User: The target is a DUF3297 family protein from Herbaspirillum: MNDTAQRPSFPDRLSVDPRSPHYVAAVFEFDVGIKLNGKEFNNVGEYCISEGWIKIPAGRALDRKGNPMMTKLKGQVEPFYR

The starting antibody Fv is: VH: QVQLQESGPGLVKPSETLSLTCTVSGGSISEEGYYWGWIRQPPGKGLEWIGSIYSNGHKSYNPSLKSRVTISVDTSKNQFSLKMNSMTAADTAVYYCARARFKLYPSSDDDSDDSFSYWGQGTLVTVSS VL: QSALTQPPSVSGAPGQRVAISCTGSSADLGPGDNVHWYQQLPRTAPKLLIYGNDERPSGVPDRFSGSQSGTSASLVITGLQPEDEADYFCQSYYMFSLRSVFGTGTKVTVL

Predicted starting complex, target first:
Amino acid sequence: MNDTAQRPSFPDRLSVDPRSPHYVAAVFEFDVGIKLNGKEFNNVGEYCISEGWIKIPAGRALDRKGNPMMTKLKGQVEPFYR
Amino acid sequence: QVQLQESGPGLVKPSETLSLTCTVSGGSISEEGYYWGWIRQPPGKGLEWIGSIYSNGHKSYNPSLKSRVTISVDTSKNQFSLKMNSMTAADTAVYYCARARFKLYPSSDDDSDDSFSYWGQGTLVTVSS
Amino acid sequence: QSALTQPPSVSGAPGQRVAISCTGSSADLGPGDNVHWYQQLPRTAPKLLIYGNDERPSGVPDRFSGSQSGTSASLVITGLQPEDEADYFCQSYYMFSLRSVFGTGTKVTVL
């Protein structure tokens, strides 16, 4: 009854990057949203609830490995399913 | 350079399933860092994103269409496809396929950041008895 | 379901400046480089005009510029030319849900 229709609980930390150890494919089978301090953000690459941050790209800057530079925004993180 | 071409029927009967294919040339559909989308435009109206599929197999759909849409990839033919069930007259539109680069993947020298920079020419699909 | 709101039309004489607004909720237009603009000439596919709020692809004239502030983005055309008469669409990309939302579209008329 419940096993294929139920949405997984959100992990404490989640990344959209499939190379990340924090990528959880089962969560992304559903439409996911992220709020920070009650406001939804659309350009989020990763969150952590317990540490209270989201990561967004810092413009077009790249790190030494060629990945986009990321900026942390601090606050109360609330992932949700649409 | 990369080119996309839509193919499929131009006429679909009400309640039937639309099936469209986008053929990719000048590049590989399995290359990491890209996602492939379907966008439609009713005559005289705006653009509506239908859904996208990513190189890792992830699929994302417009919530208003999700219950009747499936996007799939055939890497052996370098194609991706759209199926849309239960077609009605409101689904009459030009259907486009397009490619975007996922911003979080490292750039190799070709950087079209999270935008649909390559489009097919579009194919008109009419839903009529 | 939702679309980003644009004015249905704007107009200007050749050489003038026109601006097109693109407005949404914080869910659709928030911090980050996530707004893209497309030009669509009659009976053609859309063409990418501006990406990441304010970047121009190669071949796009510098009279086209974009910006984003709060829940609003803007496309500005300076030195308006007759060939700029087209439909213009904004788009936001919602990275974490991997979702795109297009604007309602604006027809630019050159007087």
């Amino acid at each position: 009854m419940n096993d294929t229709a139920q949405r997984p609980s959100f992990p404490d930390r989640l990344s959209v990057d499939p190379r990340s150890p924090h990528y959880v494919a089962a969560v992304f089978e559903f439409d996911v949203g992220i709020k920070l301090n009650g406001k939804e953000f659309n350009n989020v690459g990763e969150y952590c609830i317990s540490e209270g941050w989201i990561k967004i790209p810092a413009g077009r800057a790249l790190d030494r490995k060629g990945n986009p530079m990321m900026t942390k925004l601090k606050g109360q993180v609330e992932p949700f399913y649409r | 350079q990369v080119q996309l071409q839509e193919s499929g029927p131009g006429l679909v009967k009400p309640s039937e399933t639309l099936s469209l294919t986008c053929t990719v040339s000048g590049g590989s559909i399995s290359e990491e860092g890209y996602y492939w989308g379907w966008i439609r435009q009713p005559p005289g109206k705006g653009l509506e994103w239908i859904g996208s599929i990513y190189s890792n197999g992830h699929k994302s759909y417009n919530p208003s269409l999700k219950s009747r849409v499936t996007i799939s990839v055939d890497t052996s033919k370098n194609q991706f496809s759209l199926k849309m069930n239960s077609m009605t007259a409101a689904d009459t539109a030009v259907y486009y396929c397009a490619r975007a680069r996922f911003k979080l993947y490292p750039s190799s020298d070709d950087d079209s950041d999270d935008s649909f920079s390559y489009w097919g020419q579009g194919t008109l699909v009419t839903v009529s008895s | 379901q939702s679309a980003l709101t644009q004015p249905p039309s704007v107009s200007g004489a050749p050489g003038q400046r026109v601006a097109i607004s693109c407005t949404g909720s914080s869910a659709d237009l928030g911090p980050g480089d996530n707004v893209h603009w497309y030009q669509q000439l009659p009976r053609t596919a859309p063409k990418l005009l501006i990406y990441g709020n304010d970047e121009r692809p190669s071949g796009v004239p510098d009279r086209f510029s974009g910006s984003q502030s709060g829940t609003s983005a803007s496309l500005v055309i300076t030195g308006l030319q007759p060939e700029d008469e087209a439909d213009y669409f904004c788009q936001s990309y919602y990275m974490f849900s991997l979702r795109s939302v297009f604007g309602t579209g604006t027809k630019v008329t050159v007087l």

Where does it sit on the target?

Reply: It covers a largely nonpolar patch that includes target L14, V16, F28, V32, I34, V44 and Y47. Around this lie target loops carrying P18 and R19, N42 and N43, and G59 and R60. All structures and binding effects here are computed, and none is measured.

HC and LC mark the binder's heavy and light chains, each numbered sequentially. Each round is compared with the parent, the best design so far.

User: What does LC F96->R do in CDR-L3?

Reply: It is predicted to weaken binding greatly. The phenylalanine nestles among target L14, V16, F28, V32, I34, V44, G45 and Y47, whereas the arginine variant has no reliable pose. Burying a charge among these mostly nonpolar residues is probably too costly, and F96 stays.

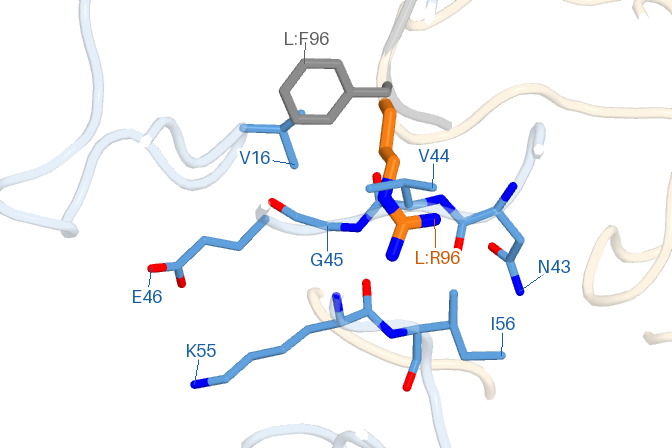
LC F96->R overlaid on the parent's pose, with the old side chain gray, the new one orange, and target residues including V16, V44 and G45 blue. These views use one predicted model apiece and draw its polar contacts as dashes; a bond that most other predictions lack is treated as absent in the text.

User: How about HC P106->R in CDR-H3 with LC Y94->K in CDR-L3?

Reply: The pair is predicted to bind worse and is dropped. In the parent, the proline rests on target G66 and the tyrosine on target N42 and R82. The variant cannot be placed with confidence. Lysine might be repelled by R82, but this round cannot separate the swaps.

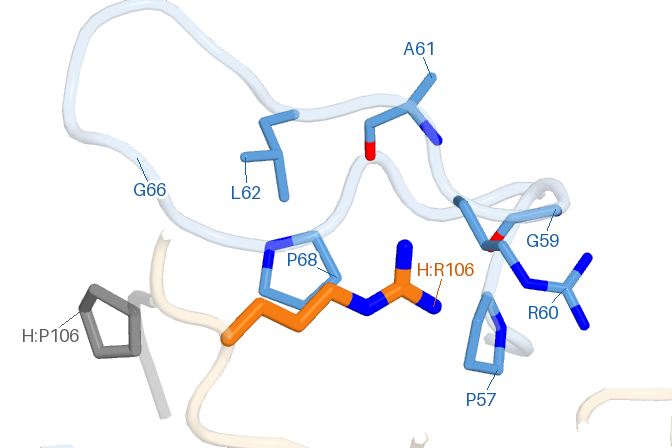
HC P106->R overlaid on the parent's pose, with target R60, L62 and G66.

User: And LC G30->R in CDR-L1?

Reply: This is predicted to impair binding, so the glycine remains. It only grazes target N42, and no dependable pose emerges with arginine. The loop may need glycine's small size or backbone freedom, though the contacts don't settle that.

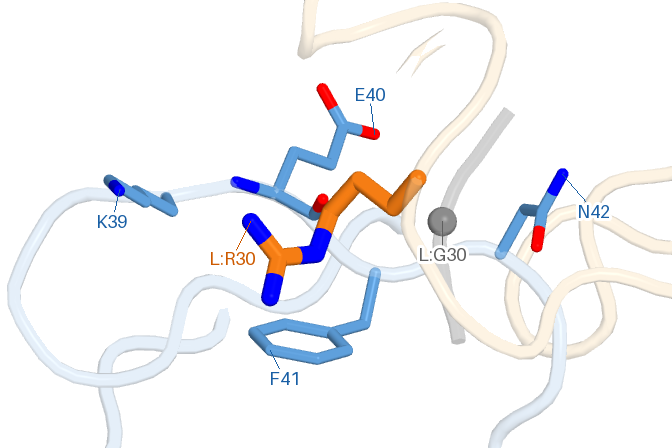
LC G30->R overlaid on the parent's pose, beside target K39, E40, F41 and N42.

User: What happens with HC Y105->V in CDR-H3 and LC A27->S in CDR-L1?

Reply: They are predicted to be tolerated, with no clear gain, and the parent stands. The tyrosine brushes target R19, and valine brushes both it and D17. Alanine and serine alike skim target E40 and N42. Such marginal contacts probably leave little to win or lose.

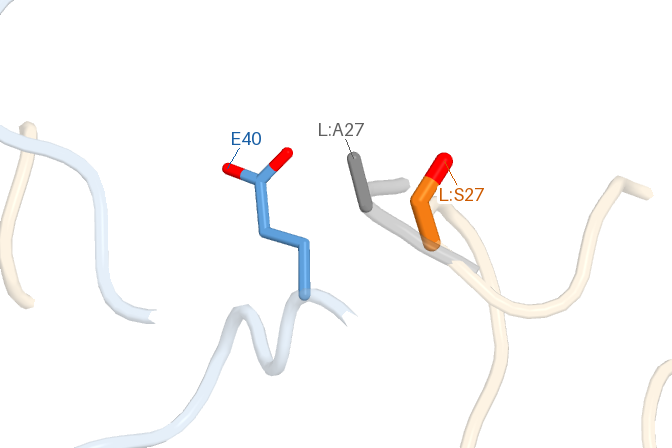
LC A27->S next to target E40.

User: What about HC Y105->F with LC Y94->N?

Reply: That variant is predicted to bind much more weakly and is set aside. With no trustworthy pose, the fate of the tyrosines' contacts is unknown. Since HC 105 accepted valine, suspicion falls on LC 94, where a small amide replaces the ring lying against target N42 and R82. Neither swap is isolated here, however.

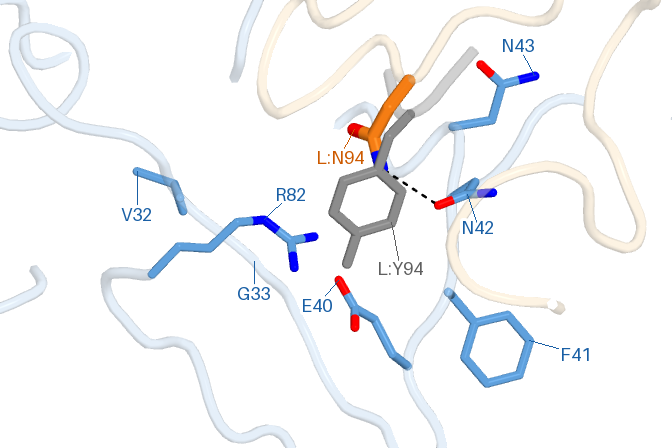
LC Y94->N, with target F41, N42, N43 and R82.

User: What does LC M95->L do in CDR-L3?

Reply: It is predicted to improve binding and gives the new parent. Both residues hydrogen-bond backbone to backbone with target N42 and lie against N43 and V44, but leucine trades methionine's contact with target P57 for V16. Its branched, less flexible side chain may fit the nonpolar patch better. Elsewhere, LC D33 meets target G59, and LC S97 gains a hydrogen bond to the target V32 backbone.

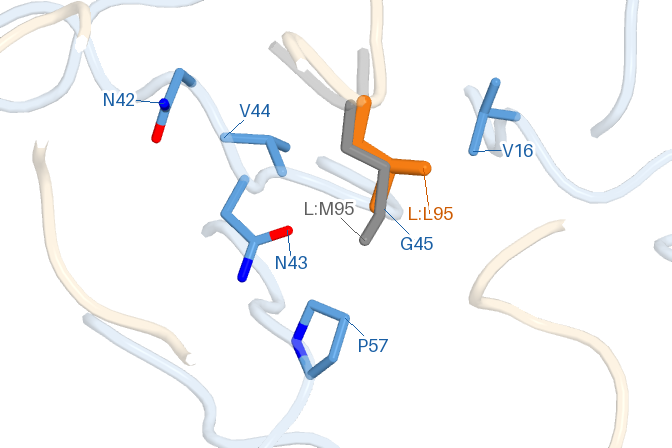
LC M95->L among target V16, N42, N43, V44 and P57.

User: And HC P106->R on its own?

Reply: Binding is predicted to be essentially unchanged, so proline stays. It lightly touches target R19, G66 and N67, while arginine settles against G66 and LC S97 gains a hydrogen bond to target R82. This tolerance points to LC Y94->K as the likelier problem in the earlier pair, although the parent has since changed.

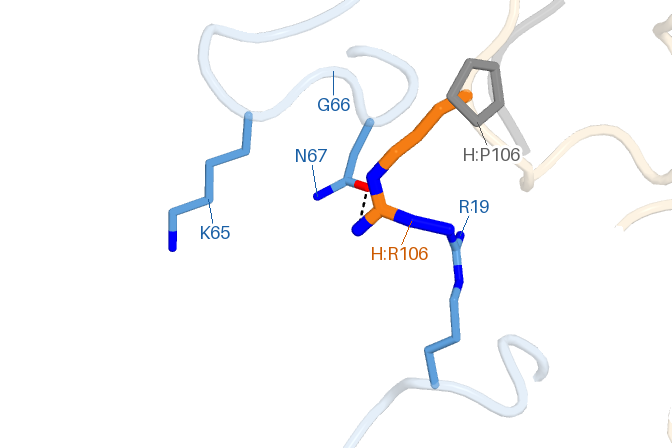
HC P106->R near target R19, K65, G66 and N67.

User: How do HC K103->P and HC P106->L fare together in CDR-H3?

Reply: They are predicted to weaken binding and are not kept. The lysine lies against target P57, but proline there only grazes P68, while the new leucine reaches target L62. LC P31 loses target F41, and LC D33 gives up target G59 and a salt bridge to R60 for a hydrogen bond to N42. Moving a proline may reshape CDR-H3 and shift the neighboring light chain.

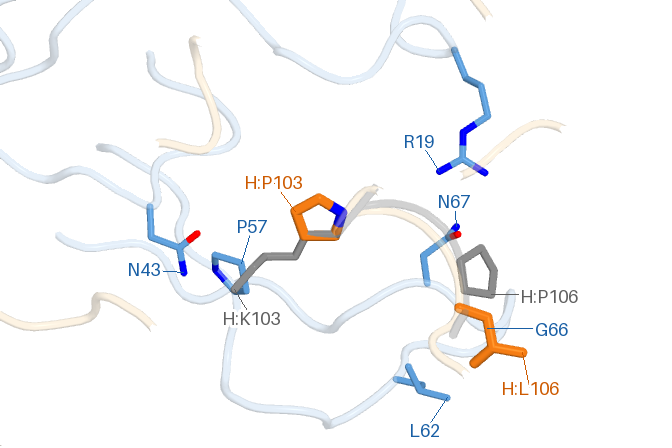
HC K103->P and HC P106->L, with target P57, L62 and G66.

User: What about HC K103->L with LC D54->N in CDR-L2?

Reply: This combination is predicted to bind worse, leaving the parent in place. Leucine preserves the contact with target P57, but neutral asparagine cannot replace the aspartate's salt bridge to target R60. LC P31 and D33 shift as in the previous round, and LC Y51 comes against R60. Lost charge pairing is a plausible cause, though both rounds also remove HC K103.

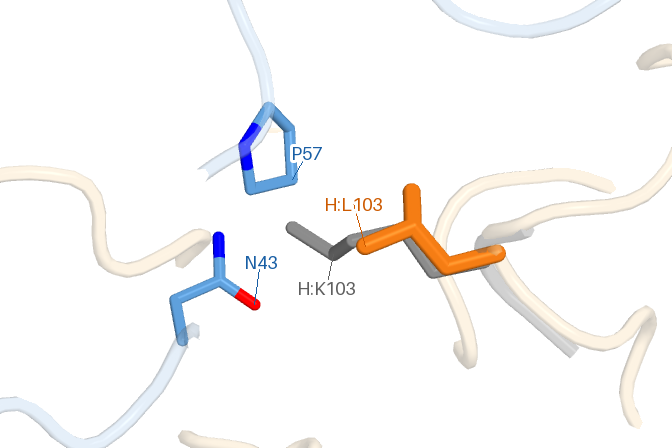
HC K103->L beside target N43 and P57.

User: What is the effect of HC H58->F in CDR-H2?

Reply: The swap is predicted to be damaging, so histidine is retained. Both rings contact target F28, but phenylalanine lacks the ring nitrogens needed to hydrogen-bond to its backbone. LC S97 also loses its bond to target V32, and LC L98 leaves target V16. Those wider losses may matter as much as the local one.

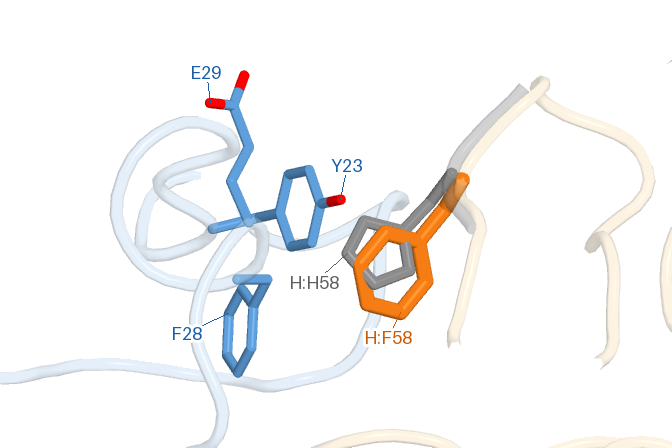
HC H58->F with target Y23, F28 and E29.

User: And HC N56->L, in the same loop?

Reply: It is predicted to impair binding and is discarded. Leucine sits on target P18 as asparagine does, and HC Y54 joins it. However, HC L104 loses target D17, and LC D33 again exchanges target G59 and R60 for N42. The local contact doesn't explain the result, which may reflect these shifts.

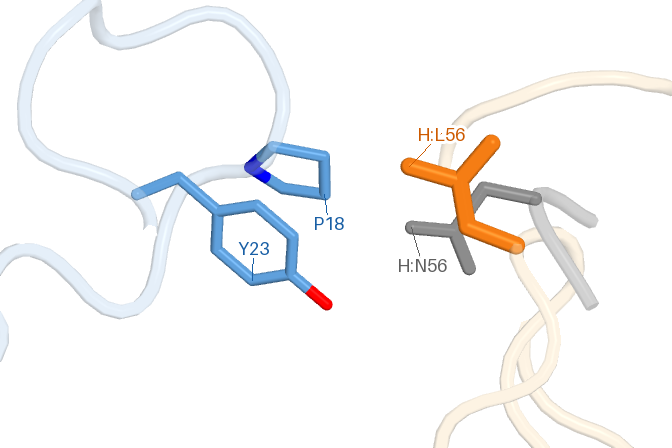
HC N56->L beside target P18 and Y23.

User: How does LC S97->I do in CDR-L3?

Reply: The variant is predicted to bind more weakly, and serine stays. Its hydrogen bonds to target D31 and the V32 backbone give way to isoleucine's nonpolar contact with V32. HC H58 also switches its hydrogen bond from target F28 to Y23. This spot seems to suit a small polar residue better than a bulky hydrophobic one.

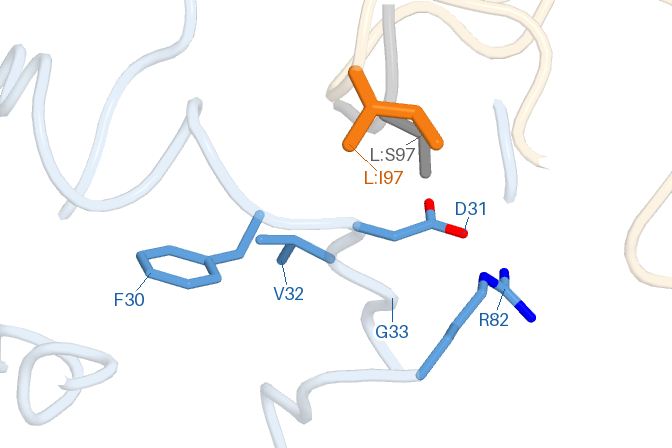
LC S97->I near target D31, V32 and R82.

User: What about LC N34->Y in CDR-L1 with LC L98->F in CDR-L3?

Reply: Together they are predicted to strengthen binding greatly, and both enter the parent. Asparagine hydrogen-bonds to target N42, whereas the longer tyrosine lies against target G59 and R60 and bonds to their backbone. Phenylalanine keeps leucine's contact with target V16 and adds F28.

LC F96 also gains a backbone hydrogen bond with target N42, and HC L104 reaches target V16. Losses include the bond from HC H58 to target F28, which therefore seems dispensable here. The larger rings probably fill the interface better, but neither can be credited alone.

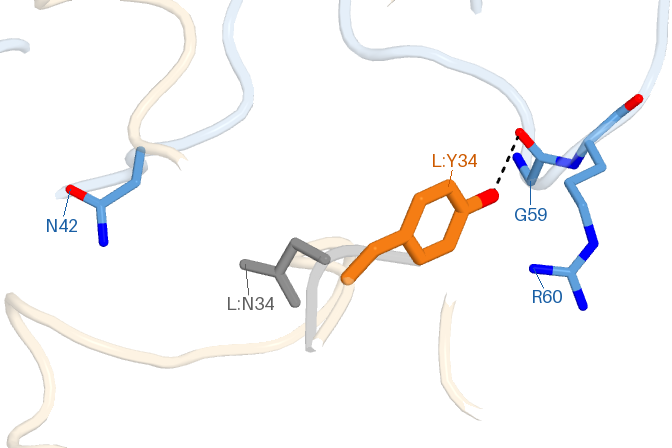
LC N34->Y with target N42, G59 and R60.

User: What does LC Y94->L do?

Reply: It is predicted to be advantageous and is carried forward. Leucine rests on target N42 just as tyrosine does, so the visible differences lie elsewhere. LC D33 and the LC S26 backbone engage N42, and HC K103 returns to target P57, while LC Y34 and G52 lose hydrogen bonds to target R60. A smaller nonpolar side chain may let CDR-L1 close around N42.

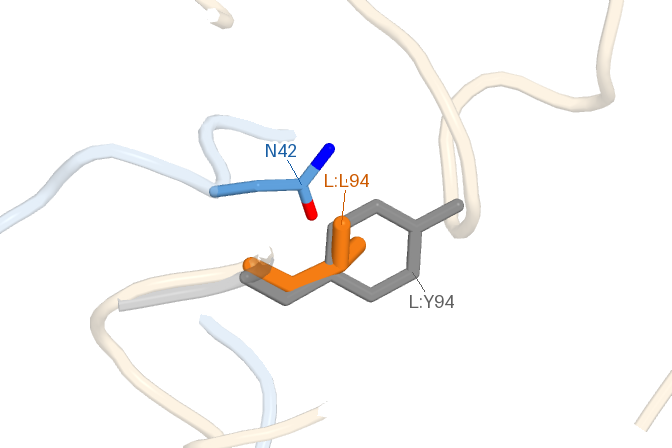
LC Y94->L against target N42.

User: And LC L94->N?

Reply: That is predicted to bind far worse, so leucine remains. Asparagine still touches target N42 and even adds a hydrogen bond, while LC S97 loses contact with target V32. These changes hardly explain so large a drop. Together with the earlier lysine and asparagine variants, it suggests that the position needs nonpolar bulk, perhaps to support the loop.

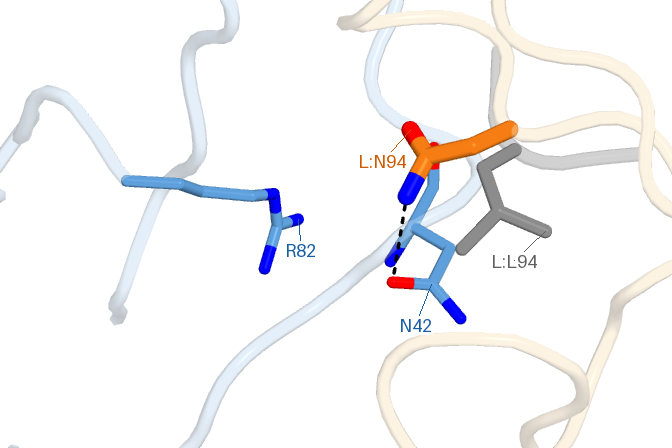
LC L94->N with target N42 and R82.

User: What happens with LC D33->G and LC Y34->N in CDR-L1?

Reply: The pair is predicted to be highly damaging and is not adopted. The aspartate hydrogen-bonds to target N42 and the N43 backbone, while glycine makes no lasting contact. The tyrosine's bond to the target G59 backbone also disappears, with asparagine merely brushing N43. LC S97 regains hydrogen bonds to target D31 and V32, apparently without compensating. CDR-L1 probably loses its hold on two target loops, though each swap's share is unknown.

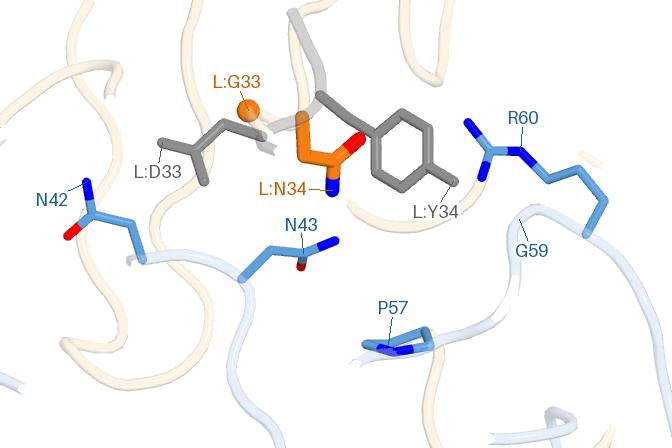
LC D33->G and LC Y34->N, with target N42, N43, G59 and R60.

User: Which design comes out best?

Reply: The one carrying LC N34->Y, Y94->L, M95->L and L98->F, with the HC unchanged. It has a confidently modelled interface and is predicted to bind much more tightly than the start.

Its sequence is: VH: QVQLQESGPGLVKPSETLSLTCTVSGGSISEEGYYWGWIRQPPGKGLEWIGSIYSNGHKSYNPSLKSRVTISVDTSKNQFSLKMNSMTAADTAVYYCARARFKLYPSSDDDSDDSFSYWGQGTLVTVSS VL: QSALTQPPSVSGAPGQRVAISCTGSSADLGPGDYVHWYQQLPRTAPKLLIYGNDERPSGVPDRFSGSQSGTSASLVITGLQPEDEADYFCQSYLLFSFRSVFGTGTKVTVL

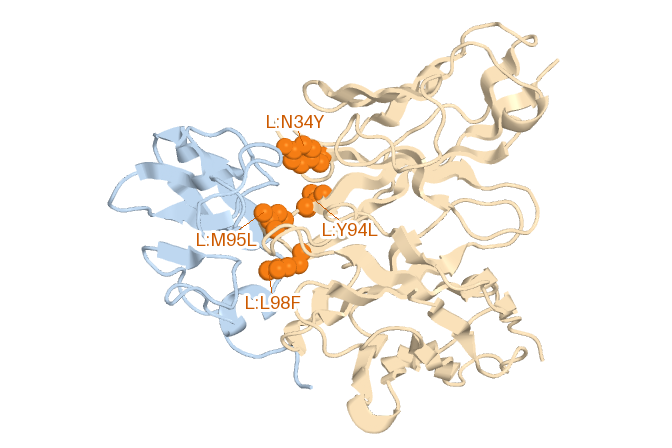
The whole final complex, with the target pale blue, the binder pale orange and the changed side chains as orange spheres.

User: So what does this target want from a binder?

Reply: The predictions favor a hydrophobic CDR-L3 on the target's nonpolar patch. LC F96 sits among target L14, V32, I34, V44 and Y47, with LC L95 against V16 and V44, and LC F98 against V16 and F28. At LC 94, beside target N42, leucine is preferred.

Around that core, they favor hydrogen bonds to target N42 and N43 from LC D33 and the CDR-L3 backbone, and LC Y34 reaching target G59. The evidence for D33, Y34 and F98 comes from paired swaps, as does the case for keeping LC D54 acidic near target R60. HC 105 and 106 appear more permissive.

The predictions argue against arginine at LC 96 or 30, polar side chains at LC 94, and hydrophobic replacements for LC S97, HC N56 or HC H58. Added nonpolar surface seems to help on the central patch, but not at its rim.